A nanobody against a bacterial plasmid stabilization protein

The surface that this nanobody covers is formed chiefly by a strand near the target's N-terminus, the helix that follows it, and a pair of strands joined by a short loop further along the chain. It presents backbone groups, nonpolar patches and several acidic side chains. A structure prediction model supplies all the structures and outcomes described here, and none is measured.

Target sequence: MSYQVTFTEIALKNLKTYPAKDQKLILQKIEQCAENPLNMPNVKKLVNFSPSYRLRAGNYRILFERDDVAKLIDVIDILPRREAYRRRD

Starting nanobody sequence: QVQLQESGGGLVQSGGSLRLSCAASRNISDFPFVGWYRQAPGNQRELVASITSGGTIKYVDSVKGRFTISRDIAENTVYLQMNSLNPEDTAVYYCKGLLRENGFIISYWGKGTQVTVSS

A model of the two together, with the target as the first chain:
């Protein structure tokens, strides 16, 4: 049984700033995760973090919470991959 | 602009009761789903109880019979009555509401209210 996907306002705002090709990829990866969230590759559980999960989608990270009782994937934010640590700013 | 504000947390002894309130900045009947979630240190945020606009109520097993979710449309508020509290109920409690907008389901979270149950 697939999970329902929800988005915070910030996640949607950020998504809409990305190129259309990237938006399509991100949404496809989120949908794949929602169809089989326990076995989705490229998902990492982050201990003591909120949001608790990270999904990689090309050059982006999708930060989400997973509610197995309500069967929800709540996309908290969508960010470019972290290159900032190499650039020191 | 949609805002949810929790209140009613505090310190209570084991066996005690608290009532949490989630006040919405718009008509609470507009939310197809409102849920209470909680997060203890070191744990994931978990659902506690939910109520849909159609009146369907769900609880996780650990709170059944002790917690009651309800809503008051006139006060624009969703409540969580918590009875027979034990230390394992200690957490920050969050209100979440879902709204449909522009082909998406948008989630809104409150800032949370601390509940501490002493032994």
């Amino acid at each position: 049984m697939s999970y329902q996907v929800t988005f915070t306002e910030i996640a949607l705002k950020n998504l809409k700033t990305y190129p259309a090709k990237d938006q399509k990829l991100i949404l496809q990866k989120i949908e794949q995760c929602a169809e089989n969230p326990l076995n989705m590759p490229n998902v990492k559980k982050l201990v003591n973090f909120s949001p608790s999960y990270r999904l990689r989608a090309g050059n982006y990270r999708i930060l989400f919470e997973r509610d197995d009782v309500a069967k929800l994937i709540d996309v908290i934010d969508i960010l470019p991959r972290r290159e900032a640590y190499r650039r020191r700013d | 602009q949609v805002q949810l504000q929790e209140s009613g947390g505090g310190l209570v002894q084991s066996g005690g009761s608290l009532r949490l309130s989630c006040a919405a900045s718009r008509n609470i009947s507009d939310f197809p789903f409102v849920g209470w979630y909680r997060q203890a240190p070191g744990n994931q945020r978990e659902l506690v109880a939910s109520i849909t606009s159609g009146g369907t109520i769900k609880y996780v097993d650990s709170v059944k019979g002790r917690f009651t979710i309800s809503r008051d449309i006139a006060e624009n508020t969703v409540y969580l009555q918590m009875n027979s509290l034990n230390p394992e109920d200690t957490a920050v409690y969050y209100c979440k509401g879902l709204l449909r907008e522009n082909g998406f389901i948008i989630s809104y979270w409150g800032k949370g209210t601390q509940v501490t149950v002493s032994s």

Residues are numbered sequentially along each chain, without an antibody numbering scheme. At the outset, the binder's CDR3 lies along the target's first strand, where I105 and S107 form backbone hydrogen bonds with target F7. Binder framework residues Y37 and L47 meet the region around target D67 and V69. Each variant is built on, and compared with, the best design so far, called the template.

1. As far as binding the target goes, P32V is predicted to be beneficial. Neither proline nor valine at this CDR1 position keeps a steady contact with the target, so the contacts do not explain the gain. Replacing proline frees the backbone and may let the loop settle differently. The variant becomes the template.

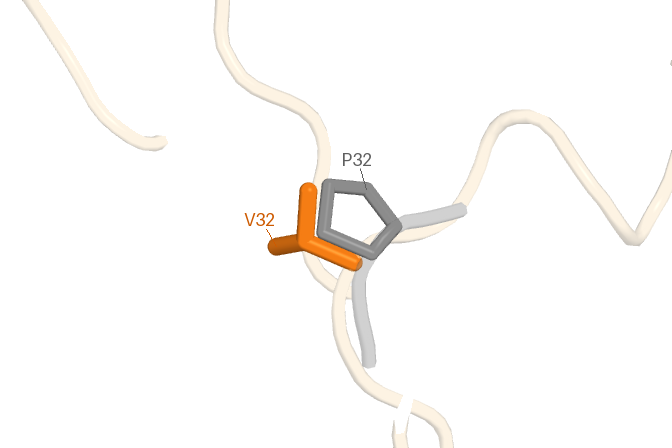
The binder's P32V mutation, with the old side chain gray and the new one orange; target residues, blue in these close-ups, are too distant to be drawn here. Each close-up shows one of several predicted models, with close polar atoms joined by dashes; the discussion ignores those that don't recur across predictions.

2. Judged against the template, the K96V, L98F, I106R variant has a far looser predicted hold on the target. The binder adopts a different pose. Its position 98 leaves target T6 for A70 and L72, position 96 loses a faint contact with target L72 and D74, and R106 gives up isoleucine's packing against target L12. A charged side chain plausibly suits that nonpolar spot poorly, but the three CDR3 mutations cannot be separated. The template stays.

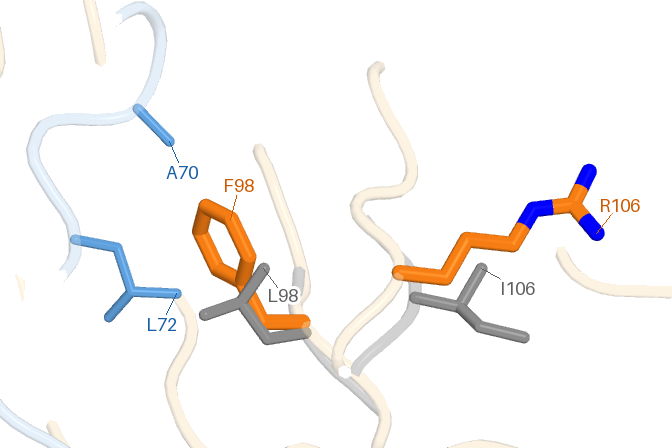
L98F and I106R near target A70 and L72, with the old binder laid onto the new pose.

3. F33W, E101Y and I106L, applied together, yield a tighter binder in the model. In CDR3, Y101 rests on target L12, where glutamate made no steady contact, and L106 reaches target F7 as well as L12. In CDR1, W33 only grazes target A70 and L72, whereas phenylalanine lay against A70. Elsewhere, binder L47 gains contact with A70 and K96 forms a salt bridge with target D74, while binder Q44 leaves target S52. Fuller burial of F7 and L12 is a reasonable explanation, though no single mutation can be credited. All three are carried forward.

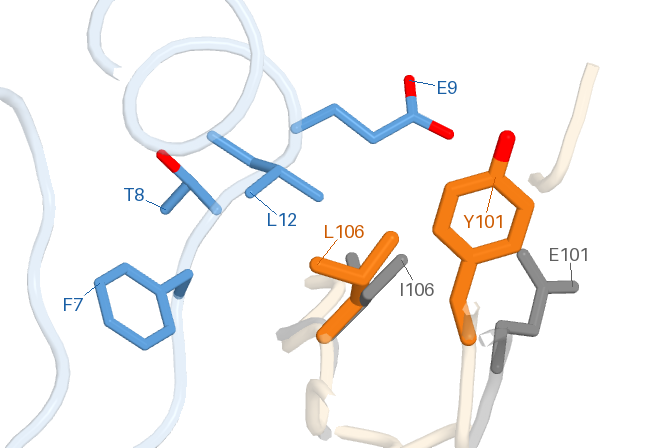
I106L and E101Y beside target F7, T8, E9 and L12.

4. After F104H and I105S, predicted binding deteriorates sharply. Binder F104 spans target F7, L12 and K16, but histidine retains only L12. S105 keeps the backbone pairing and the contact with target T6, and trades packing on target Q4 for a hydrogen bond. Binder L47 and Y101 also lose contacts. The new polar bond appears to be poor compensation for the nonpolar surface removed, and the variant is discarded.

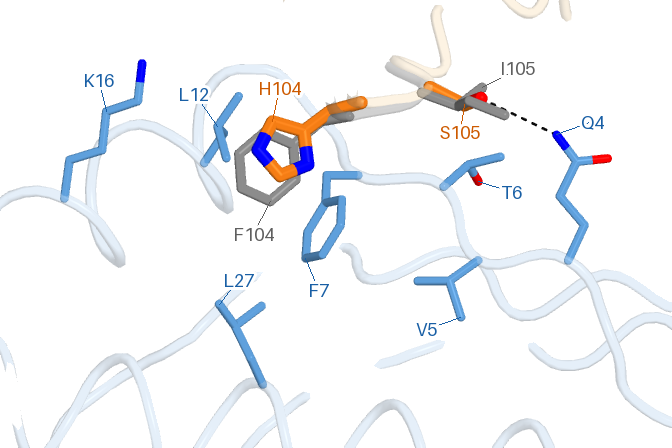
I105S and F104H among target Q4, T6, F7, L12 and K16.

5. The pairing of L106G with S107M is predicted to be strongly detrimental. The model cannot place this variant on the target with confidence, so there are no new contacts to read. Glycine removes the leucine that covers target F7 and L12, and methionine lacks the hydroxyl that bonds to target D74. Either loss may contribute, and the template is unchanged.

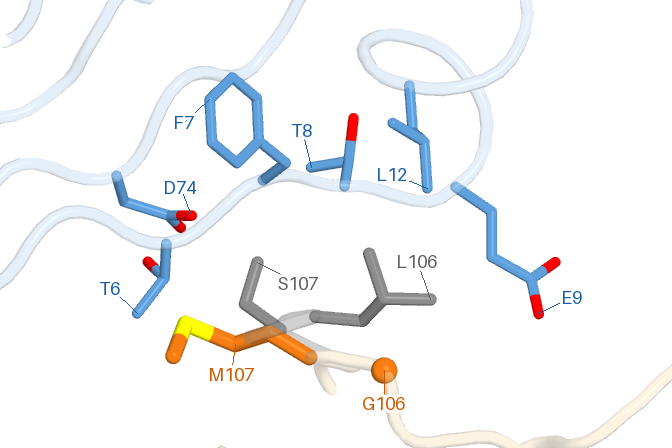
S107M and L106G near target F7, L12 and D74, with the variant laid onto the template's pose.

6. Compared with the template, the L98S, I105W variant holds the target much more loosely in the model. Leucine at 98 lies against target T6 and L72, while serine only brushes T6. W105 preserves isoleucine's contacts with target Q4 and T6 and its backbone bond to F7, but binder Y101 leaves target L12. The bulky indole may disturb the loop, although the contacts do not establish the cause. Neither mutation is kept.

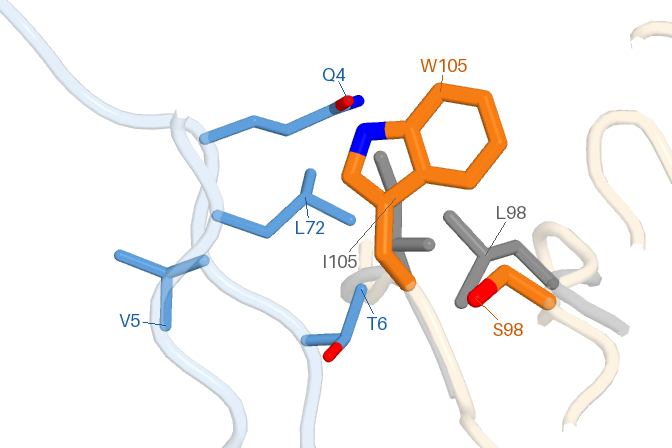
I105W and L98S beside target Q4, V5, T6 and L72.

7. L106V, applied alone, yields a looser predicted binder. Leucine sits firmly on target F7 and L12, whereas valine only skims F7, T8, E9 and L12, and binder Y101 loses L12 too. Valine is one carbon shorter and branches close to the backbone, which suggests that this site needs reach as well as nonpolar character. Leucine stays.

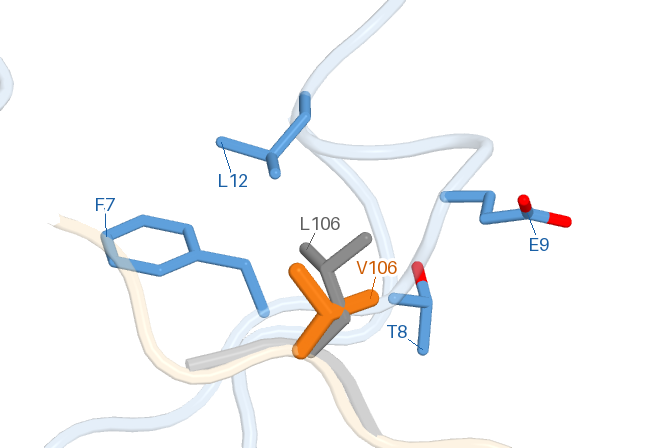
L106V facing target F7, T8, E9 and L12.

8. With Y108R, computed binding deteriorates greatly. The binder's tyrosine both lies against target E9 and hydrogen-bonds to it, while arginine offers a salt bridge. Binder L106 moves from target F7 and L12 to T8 and E9, and I105 loses target Q4. An exposed ion pair competes with water, and here it apparently cannot replace a ring that helps keep the neighboring residues seated. The template retains tyrosine.

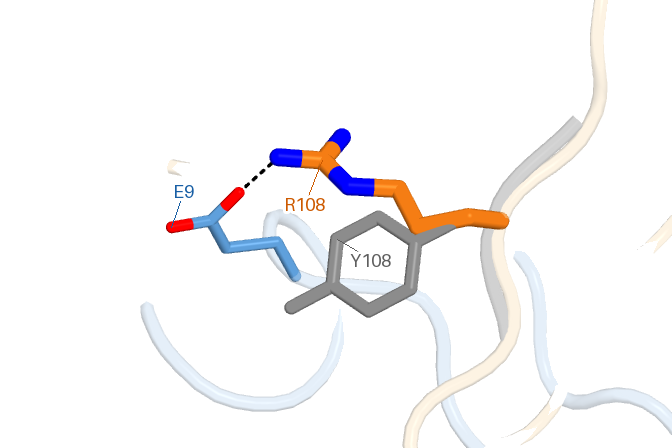
Y108R beside target E9.

9. For binding of the target, the combination of L98F, L106T and S107N is expected to be severely detrimental. No reliable pose emerges. Threonine is shorter and more polar than the leucine covering target F7 and L12, while the other two mutations add bulk near target T6 and D74. Their individual effects remain unknown, and the variant is set aside.

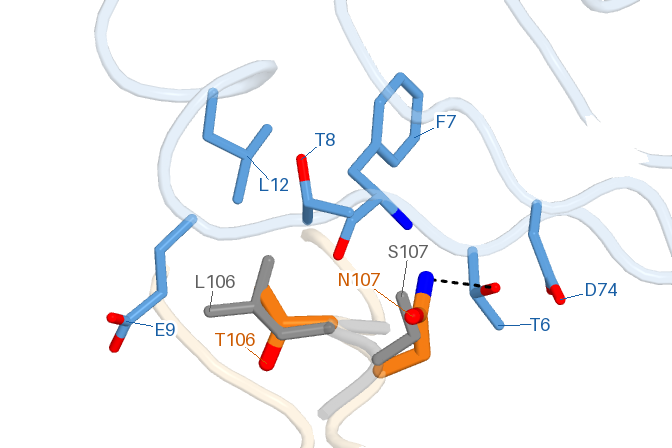
S107N and L106T with target T6, F7, T8, E9, L12 and D74.

10. Measured against the template, the K58I variant's predicted hold is neither firmer nor looser. This CDR2 lysine has no steady target contact in the template, and isoleucine makes only a glancing one with target V69. Binder W33 settles onto target L72, without evident benefit. The position seems peripheral, and lysine is retained.

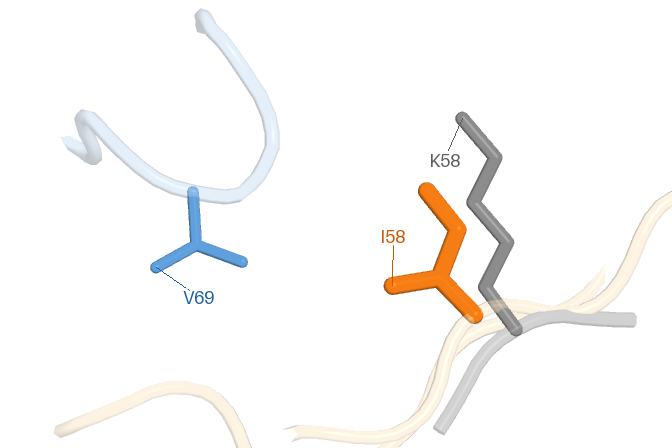
K58I near target V69.

11. V32I yields a binder that the model treats as roughly equivalent to the template. Like valine, isoleucine makes no lasting contact with the target. The two side chains branch alike and probably have similar effects on CDR1. Valine remains.

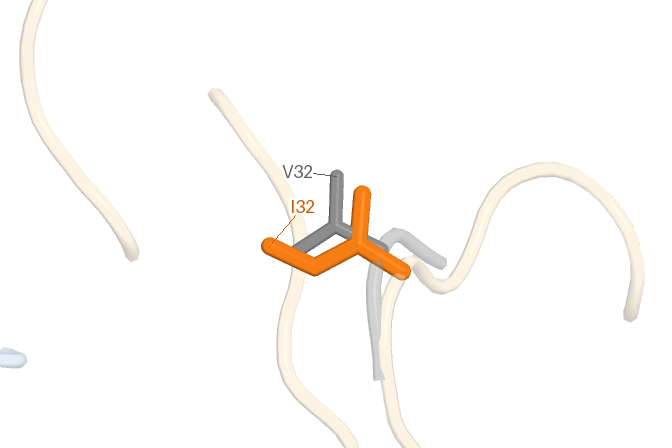
V32I, with no target residue close enough to be drawn.

12. Following I105E, predicted binding falls off steeply. Glutamate keeps the backbone bond to target F7 and the contact with T6, but hydrogen-bonds to Q4 instead of packing against it. Binder L47 loses target A70, and L98 loses target L72. This single mutation suggests that a bond to Q4 does not repay the cost of drawing a charge out of water and onto the strand. Isoleucine stays.

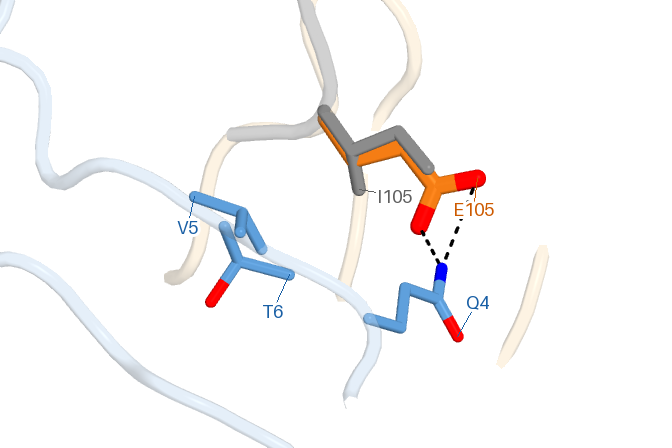
I105E over target Q4, V5 and T6.

13. Taken together, Y101W, F104D and S107V are predicted to be highly detrimental. The model finds no dependable binding arrangement. Aspartate puts a short, charged group where the binder's phenylalanine covers target F7, L12 and K16, which makes it a likely contributor. However, the larger ring at 101 and the lost hydroxyl at 107 may also matter. None is carried forward.

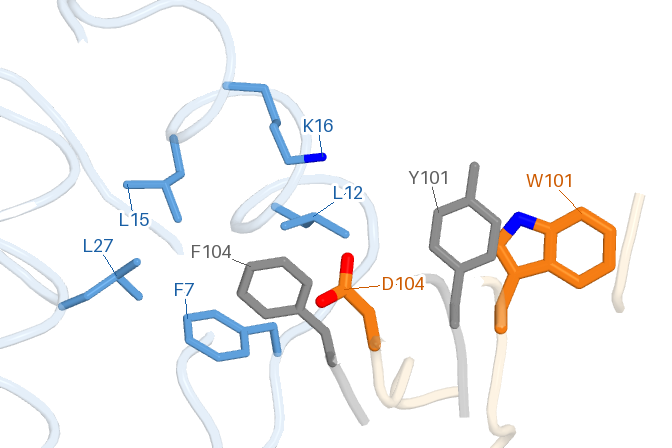
F104D and Y101W near target F7, L12, L15, K16 and L27, with the variant laid onto the template's pose.

14. Relative to the template, the I105V, Y108R variant has a much looser computed hold. Valine keeps target T6 and the backbone pairing but no longer reaches Q4. R108 lies against target E9 and forms a salt bridge with it, while binder Y101 loses target L12. Since Y108R causes a large predicted loss by itself, the cost of valine is unclear. The template stands.

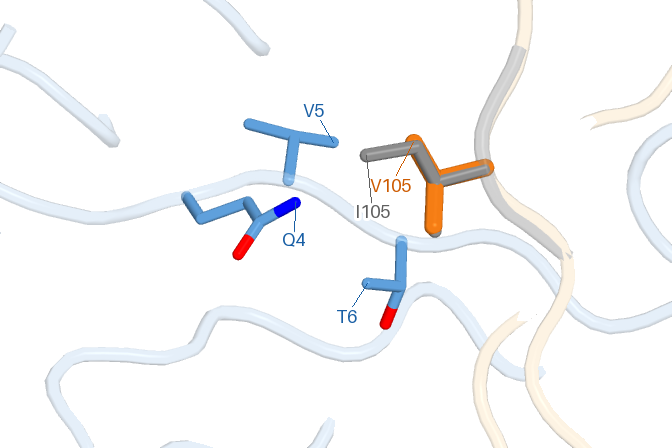
I105V over target Q4, V5 and T6.

15. S107I, introduced into the template, yields a looser binder by prediction. Isoleucine keeps the backbone bond to target F7 and packs against T6, F7, T8 and D74. However, serine's hydrogen bond to D74 disappears, as does the one from binder framework residue W109. Crowding a carboxylate with a purely nonpolar group probably costs more than the added packing returns. The mutation is dropped.

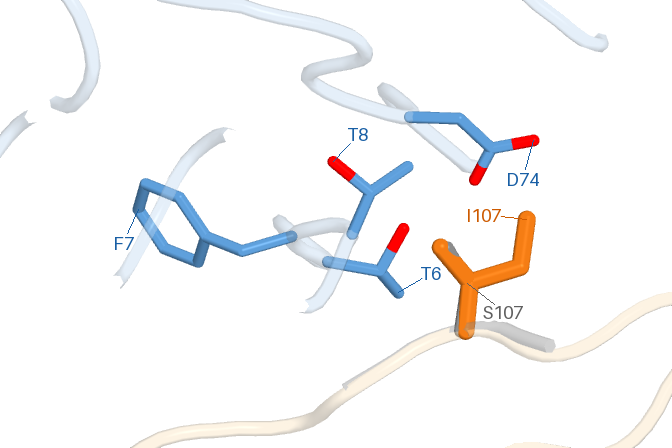
S107I among target T6, F7, T8 and D74.

16. After L106G and S107K, modelled binding deteriorates markedly. The pose shifts, and glycine hardly meets target F7 and L12. K107 contacts target T6, makes backbone bonds with F7 and E9, and forms a salt bridge with D74. Meanwhile, binder K96 loses its own bridge to D74, Y37 its bond to target D67, and L47 its contact with target A70. The new lysine appears to displace an existing ion pair while the nonpolar patch goes largely uncovered. The template is kept.

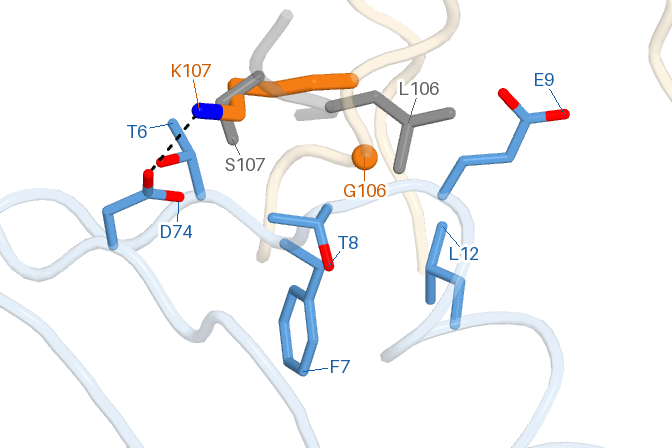
S107K and L106G beside target T6, F7, T8, E9, L12 and D74.

17. Where binding is concerned, L98G with S107H is predicted to be beneficial. Glycine gives up leucine's contacts with target T6 and L72. H107 keeps the backbone bond to target F7, hydrogen-bonds to T6, and packs against T6, T8 and D74, although the hydrogen bonds to D74 from binder positions 107 and W109 are lost. Binder W33 now bonds to target Q4 and rests on L72. Glycine may make room for both rings, and histidine, unlike isoleucine, brings polar groups to a polar site. Neither mutation is tested alone, and both are carried forward.

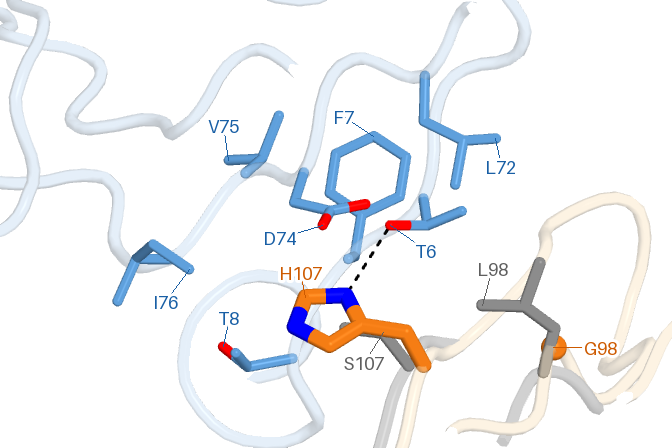
S107H and L98G near target T6, F7, T8, L72 and D74.

This last variant is the best overall. It carries P32V, F33W, L98G, E101Y, I106L and S107H, has a confidently modelled interface, and is predicted to bind far better than the starting nanobody.

Final nanobody sequence: QVQLQESGGGLVQSGGSLRLSCAASRNISDFVWVGWYRQAPGNQRELVASITSGGTIKYVDSVKGRFTISRDIAENTVYLQMNSLNPEDTAVYYCKGGLRYNGFILHYWGKGTQVTVSS

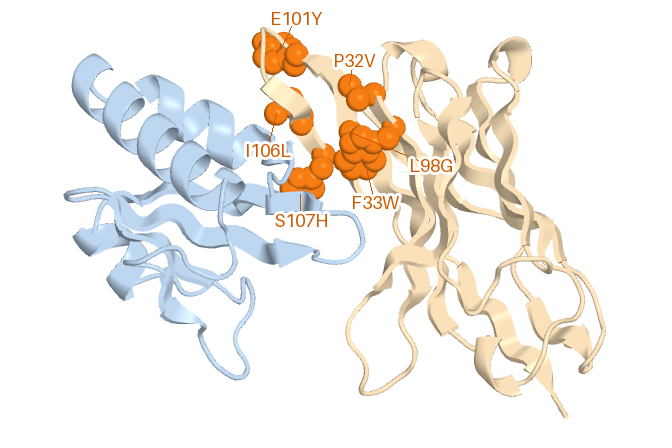
The final complex, with the target pale blue, the binder pale orange, and the side chains that differ from the start shown as orange spheres.

Against this target, the predictions favor a CDR3 that pairs with the backbone of target F7 through positions 105 and 107 and covers the neighboring nonpolar patch. Binder F104 and L106 lie on target F7 and L12, with Y101 also on L12, so aromatic rings and a full-length leucine appear to suit this area. Position 105 does best with isoleucine over target Q4 and T6, and position 108 with tyrosine against target E9. At 107, histidine accompanied by glycine at 98 is preferred, and serine also serves when 98 is leucine. Around this core, binder K96 pairs with target D74, W33 meets Q4 and L72, Y37 bonds to D67, and L47 covers V69 and A70. Position 32 favors valine or isoleucine over proline, despite making no steady contact.

The predictions disfavor shortening L106, placing a charge at 105, substituting arginine at 108 and putting isoleucine against D74 at 107. Polar replacements for F104 also fare poorly, though they appear only in combinations. Throughout, a new hydrogen bond or salt bridge tends not to help when it comes at the expense of packing along the target's first strand and helix.